A tyrosine on a beta strand marks this site on a bacterial DUF4258 domain-containing protein. Hydrophobic strand residues accompany it, while a helical stretch adds a histidine and several arginines.

The target reads: MQVSVPQEIGPQFTRHATARLVQRGIKLADVEFTMRHGKKIYKQGLVFYVMIDKIARLRGESVRHLVVLASHEGNVVTVYKEKNALKKIKRASKIDQSLQLQEQVS

The starting nanobody reads: EVQLVESGGGLVQAGGSLRLSCAASGSIGIIHEVGWYRQAPGKQRVVVASIEIDGHTEYSNSVKGRFTISRDNAKNTVYLQMNSLKPEDTAVYYCWLAQVSGNEYWGQGTQVTVSS

This is the structural model for those sequences.
């Protein structure tokens, strides 16, 4: 029995994520590489894929410090480069909780 | 159904400082990025500064070292501290917000005028 699991050749991007690819000069292939081989961090219903230096040396400088933020379904929400990504993502939990509480109060 | 209201704009002499504020209200949801854009007369709206959900910040080259973006999540407010202002910074400044849902919202803008 097949549940409707996407058989995606590549990730889907929100309109915003596509704009950030262009603005930040980030290649689609590098996003895909980072989602396959980067470190996964789950936060607040989102997935951060973080390129680590060890793996970036194997691929090339263009993936160095790349961060891909995606939904659990794999839709890319934004992309950027951040050398301190792991530290910043770990610190983000209070920000995420505040935003979620605001939504529920409404 | 997010509303964004900018404040803090005005007239300032070159070399001066301004602090812009953007208050978000409504069904805010999970926000992955907030930022500031500006539009000078006769030009396209361009990014000035942004801050991501993890605290990652980016600045356009023209404002690096002079402008600082920050956020206060308890107040659902985003700030842009603008120092060493130049006449070239004269523009309407727009607050902007992107939810993880894919929705994007814009403020109505606040005028910043830097006199020489």
């Amino acid at each position: 029995m097949q549940v409707s699991v996407p058989q995606e050749i590549g990730p889907q991007f929100t309109r915003h994520a596509t704009a950030r690819l262009v603005q930040r000069g980030i290649k689609l292939a590098d996003v895909e590489f980072t989602m396959r081989h980067g470190k996964k961090i789950y936060k607040q219903g989102l997935v951060f894929y973080v390129m680590i230096d060890k793996i970036a040396r194997l691929r090339g400088e263009s993936v160095r410090h790349l961060v891909v933020l995606a939904s659990h379904e794999g839709n890319v929400v934004t992309v950027y480069k951040e050398k301190n990504a792991l530290k910043k993502i770990k610190r983000a939990s209070k920000i995420d909780q505040s935003l979620q509480l605001q939504e529920q109060v409404s | 159904e997010v509303q964004l209201v900018e404040s803090g704009g005005g007239l300032v002499q070159a070399g001066g400082s301004l602090r812009l504020s953007c208050a978000a209200s409504g069904s805010i949801g999970i926000i992955h990025e907030v930022g500031w854009y500006r539009q000078a007369p006769g030009k396209q709206r361009v990014v000035v500064a942004s801050i991501e959900i993890d605290g990652h910040t980016e600045y356009s080259n023209s404002v690096k070292g002079r402008f600082t973006i920050s956020r206060d999540n308890a107040k659902n407010t985003v700030y842009l501290q603008m120092n060493s202002l130049k006449p070239e910074d004269t523009a309407v400044y727009y607050c902007w917000l992107a939810q993880v849902s894919g929705n994007e919202y814009w403020g109505q803008g606040t005028q910043v005028t830097v006199s020489s």

All structures and binding outcomes here are predictions from modelling, not measurements. Numbering is sequential along each chain, with no antibody scheme. Each design mutates the baseline, the best nanobody so far; the partners a nanobody residue touches are always the target's.

We begin in CDR3 with glutamate 104 to serine. The glutamate hydrogen-bonds to the target's His16. Predicted effect: unfavorable for binding. The model finds no reliable pose, but serine may be too short to reach the histidine.

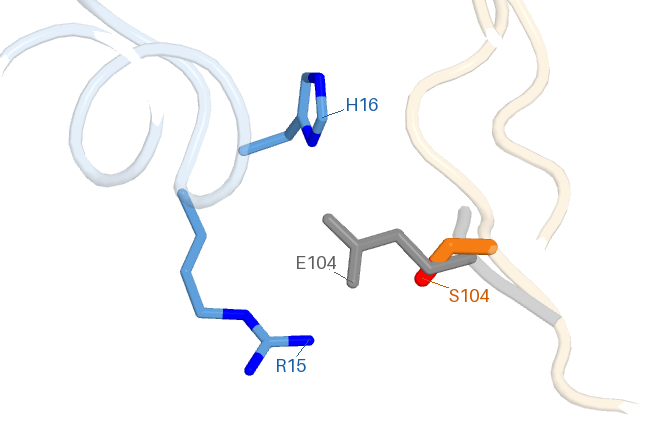
Glutamate 104 (gray) to serine (orange), laid onto the baseline pose, with target Arg15 and His16 in blue. The close-ups each come from a single predicted structure, whose polar contacts are dashed; the description keeps to bonds found in a majority of the models.

In CDR1, His32 rests against the target's His16, Leu69, Val77 and Thr78. Should the binder carry histidine 32 to methionine, its affinity is expected to fall. The variant cannot be placed confidently; perhaps a flexible chain substitutes poorly for the flat, polar ring.

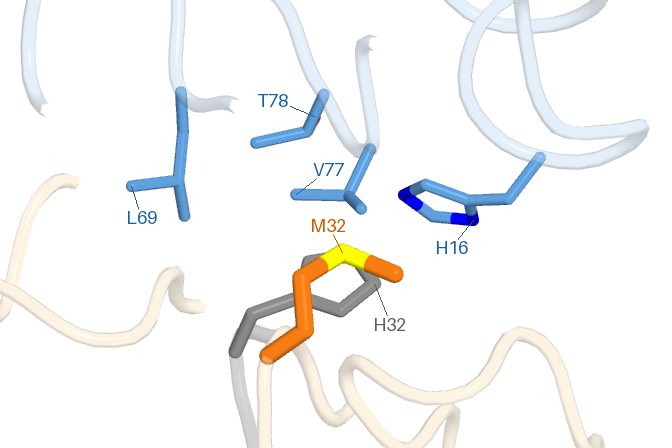
Histidine 32 to methionine, with target His16, Leu69, Val77 and Thr78.

Glutamate 104 to arginine also replaces the side chain bonded to His16. By the model's reckoning, this is a far weaker binder than the baseline. No trustworthy pose emerges, though a positive charge near the target's Arg15 would plausibly be repelled.

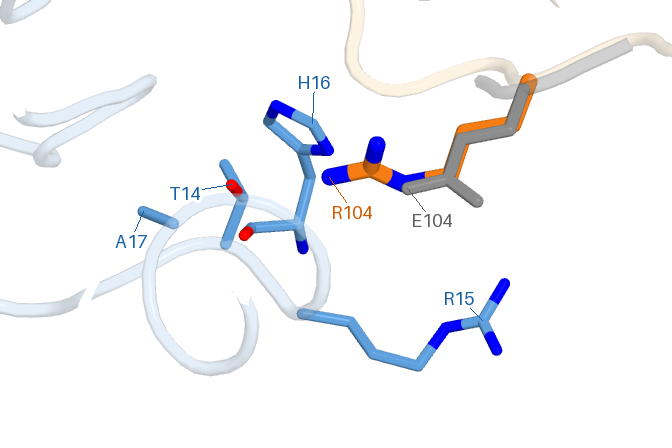
Glutamate 104 to arginine, laid onto the baseline pose, with target Thr14, Arg15, His16 and Ala17.

Isoleucine 28 to tryptophan changes a CDR1 residue that only grazes Leu99 and Gln102. The prediction is that it strengthens binding, so it joins the baseline. The ring merely brushes Gln100, Leu101 and Gln102, and the binder's Glu58 loses its salt bridge to Arg24. These contacts do not explain the gain.

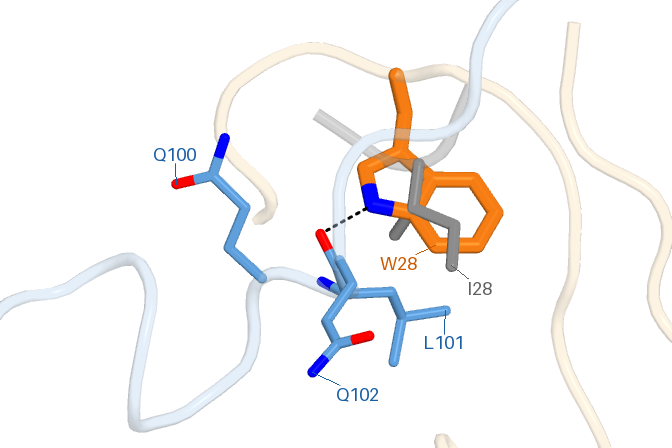
Isoleucine 28 to tryptophan, the old binder laid onto the new pose, with target Gln100, Leu101 and Gln102.

Aspartate 54 to phenylalanine alters CDR2, where the aspartate lies against Phe48, Tyr80 and Ile89 and hydrogen-bonds to that tyrosine. The computed effect on binding is unfavorable. The pose is uncertain, but I suspect extra hydrophobic surface cannot repay the missing hydrogen bond.

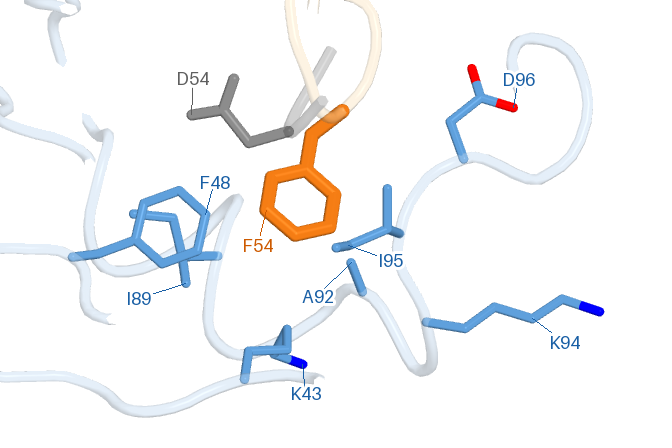
Aspartate 54 to phenylalanine, with target Lys43, Phe48, Ile89 and Ala92.

Nearby, the binder's Glu52 forms a salt bridge with Arg24 and leans on Tyr80. With glutamate 52 to isoleucine, predicted affinity rises, and this becomes the baseline. Isoleucine keeps the Tyr80 contact, and a nonpolar chain probably suits that ring better. Elsewhere in the binder, Glu58 regains Arg24 and Ile30 meets Leu46, while Glu33 loses its bridge to Arg24 and Tyr37 its hydrogen bond to Arg20.

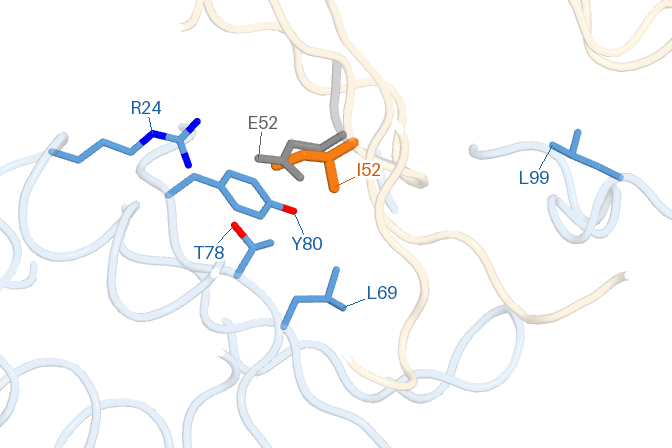
Glutamate 52 to isoleucine, with target Arg24, Leu69, Thr78 and Tyr80.

Isoleucine 31 to serine changes a CDR1 side chain now resting on Gln97. The model rates it about as good a binder as the baseline, which stays. Serine skims Gln100 and Leu101. The binder's Trp28 reaches Gln104 and its Asn73 hydrogen-bonds to the Ile95 backbone, while its Ile30 leaves Leu46, so gains and losses may cancel.

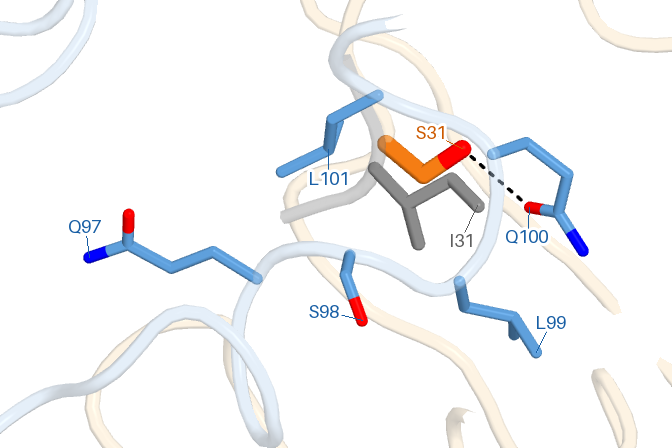
Isoleucine 31 to serine, with target Gln97, Gln100 and Leu101.

Next door, isoleucine 30 to tyrosine replaces the residue lying against Leu46. The forecast is that it weakens binding. Tyrosine contacts Gln44 and Gln100 instead, perhaps because it is too large for isoleucine's place.

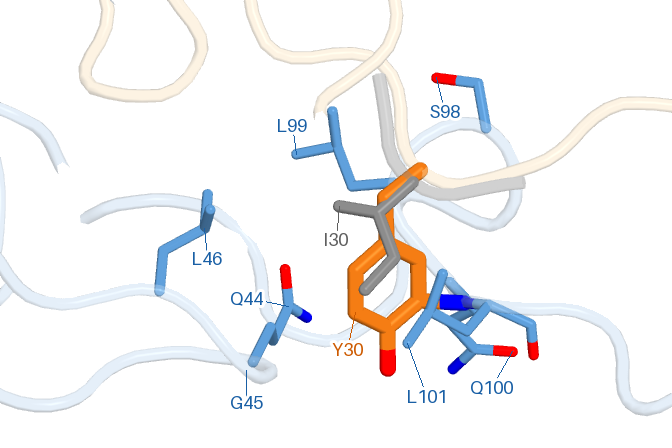
Isoleucine 30 to tyrosine, with target Gln44, Leu46 and Gln100.

Tryptophan 28 to asparagine swaps a ring that now just brushes Glu103. Predicted effect: roughly neutral for binding, and tryptophan stays. Asparagine touches Glu103 just as lightly, while the binder's Tyr37 regains Arg20 and its Ile30 leaves Leu46. Position 28 apparently does not need an aromatic ring.

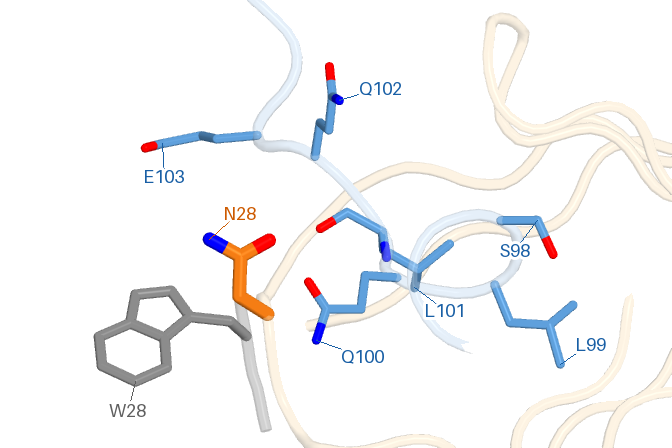
Tryptophan 28 to asparagine, with target residues Ser98 through Glu103.

Glu33 in CDR1 hydrogen-bonds to His16 and Thr78 and pairs with Arg20. Should the design carry glutamate 33 to serine, its modelled affinity drops sharply. There is no dependable pose, but a short, neutral side chain is unlikely to serve all these partners.

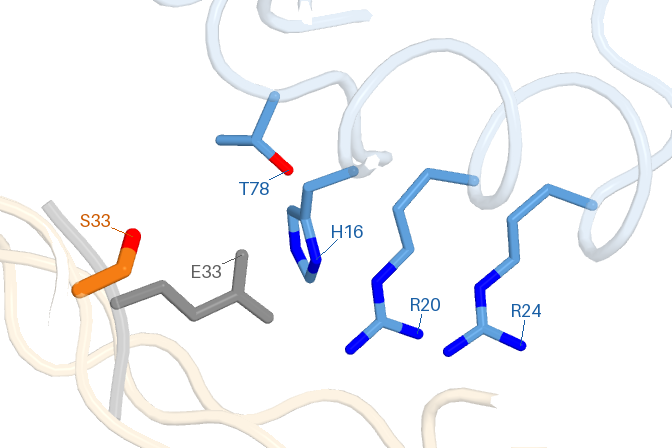
Glutamate 33 to serine, with target His16, Arg20, Arg24 and Thr78.

Isoleucine 52 to proline changes the CDR2 residue leaning on Tyr80. As computed, this variant binds far more weakly than the baseline. Its placement is unresolved. Proline restricts the backbone and lacks an amide hydrogen, so it may distort the start of the loop.

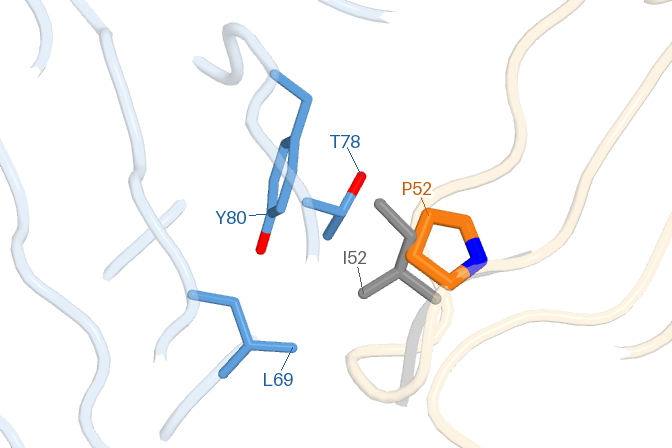
Isoleucine 52 to proline, with target Leu69, Thr78 and Tyr80.

In CDR3, valine 100 to aspartate replaces a side chain set against Leu46 and Ser71. The prediction is that binding strengthens, and the mutation is carried forward. Aspartate makes only glancing contact with Leu46, Ser71 and Val77, which leaves the improvement unexplained.

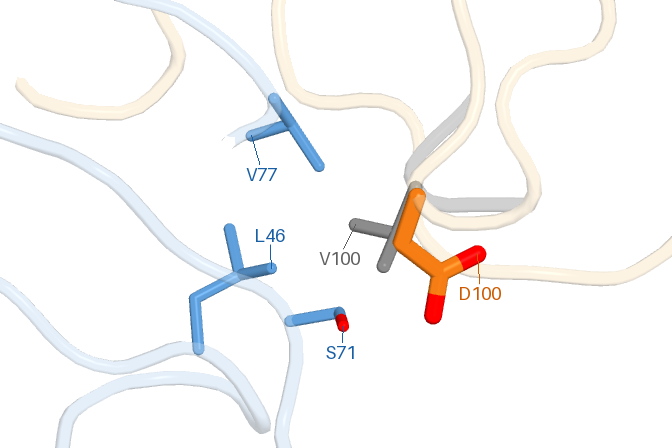
Valine 100 to aspartate, with target Leu46, Ser71 and Val77.

Isoleucine 30 to arginine takes us back to CDR1, where the isoleucine now touches Gly45 and Leu46. Modelled effect: strongly unfavorable for binding. Arginine lies along Gln44 and hydrogen-bonds to its backbone. The binder's Ile53 shifts from Gln44 and Leu46 to Phe48, and its Asp100 settles on Leu46. As with tyrosine, a larger residue seems to fit poorly, even with a new hydrogen bond.

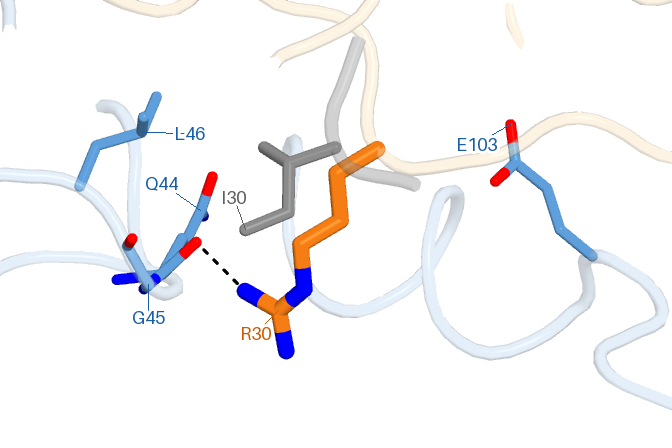
Isoleucine 30 to arginine, with target Gln44, Gly45, Leu46 and Glu103.

The binder's Asp54 still sits among Phe48, Tyr80 and Ile89, hydrogen-bonded to the tyrosine. If this baseline takes aspartate 54 to phenylalanine, its predicted affinity falls steeply. The ring contacts Lys43, Phe48, Ile89, Ala92, Asp96 and Gln97, but not Tyr80. The binder's Ile53 trades Gln44 and Leu46 for Phe48 and Gln97, and its His32 gains Leu69. Broader contact apparently cannot replace the specific bond to Tyr80.

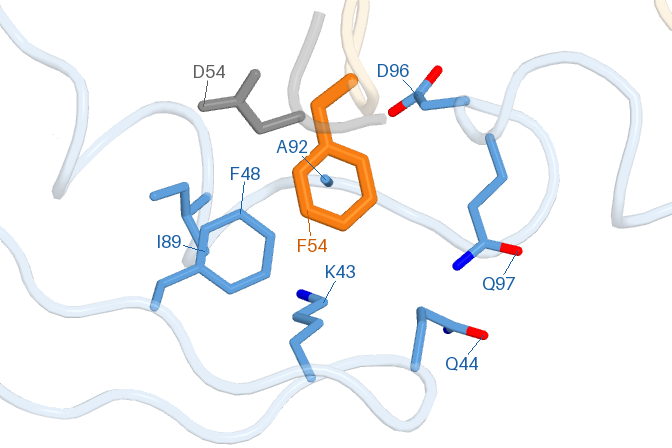
Aspartate 54 to phenylalanine, with target Lys43, Phe48, Ile89, Ala92, Asp96 and Gln97.

Aspartate 100 to proline changes the residue grazing Leu46, Ser71 and Val77. By the model's reckoning, this is a weaker binder than the baseline. Proline presses on Leu46, while the binder's Ile30 loses Gly45 and Leu46. Its His32 moves from Thr78 to His16, and its Ile52 picks up Thr78. Both valine and proline sit closer against Leu46 than aspartate does, so nonpolar packing from here may bring no advantage.

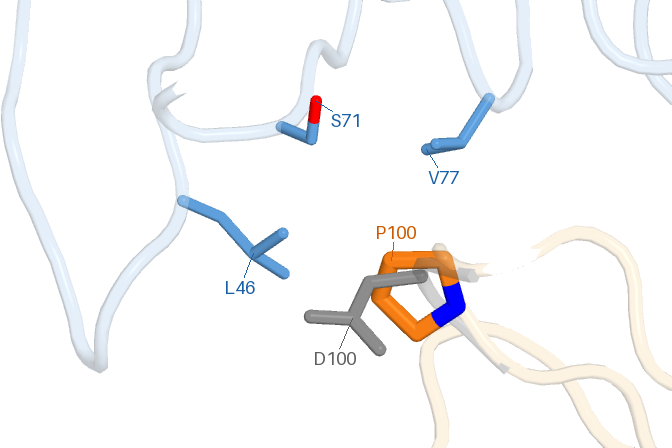
Aspartate 100 to proline, with target Leu46, Ser71 and Val77.

Histidine 56 to lysine alters a CDR2 residue that rests on Tyr80 and Glu82 and hydrogen-bonds to the latter. The expectation from modelling is that it weakens binding greatly. No convincing pose is found. Lysine could in principle pair with Glu82, so histidine's ring shape and bonding geometry probably matter more than charge.

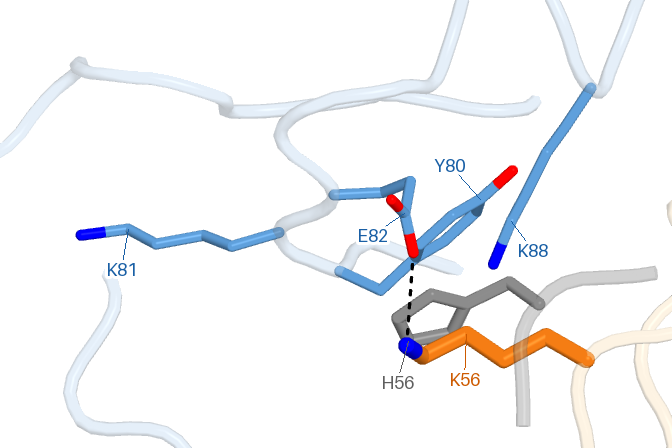
Histidine 56 to lysine, with target Tyr80, Lys81, Glu82 and Lys88.

The best design overall combines isoleucine 28 to tryptophan, glutamate 52 to isoleucine and valine 100 to aspartate. It is predicted to bind far better than the start, with moderate confidence in the modelled interface.

Its sequence is: EVQLVESGGGLVQAGGSLRLSCAASGSWGIIHEVGWYRQAPGKQRVVVASIIIDGHTEYSNSVKGRFTISRDNAKNTVYLQMNSLKPEDTAVYYCWLAQDSGNEYWGQGTQVTVSS

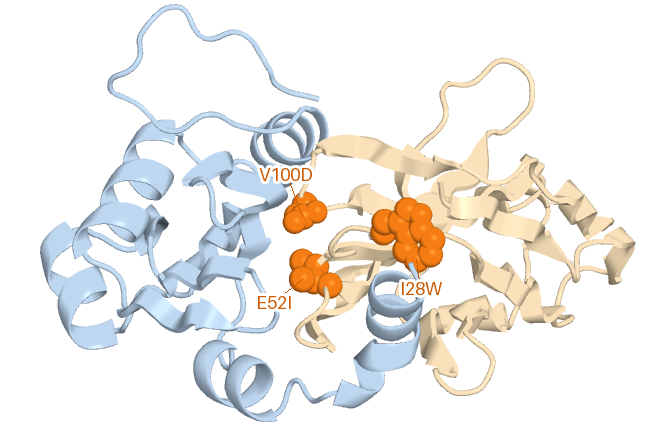
The whole final complex, target pale blue and binder pale orange, with the binder's Trp28, Ile52 and Asp100 side chains as orange spheres.

Against this target, the predictions favor a binder that engages two patches. Around the target's Tyr80, they favor nonpolar Ile52, hydrogen-bonding Asp54 and the His56 ring in CDR2. Facing the target's His16, Arg20 and Arg24, they favor acidic side chains, above all Glu33, with Glu104 also worth keeping. The binder's His32 and compact, hydrophobic Ile30 cover the strand surface. Its framework residues Arg71, Asn73 and Asn76 meet the target's helix from Ile95 to Leu99, though no mutation tests them.

Elsewhere on the binder, aspartate is preferred at 100, tryptophan or asparagine serves at 28, and isoleucine or serine at 31. The predictions argue against large residues at 30, methionine at 32, proline at 52 or 100, lysine at 56, and giving up the carboxylates at 33, 54 or 104.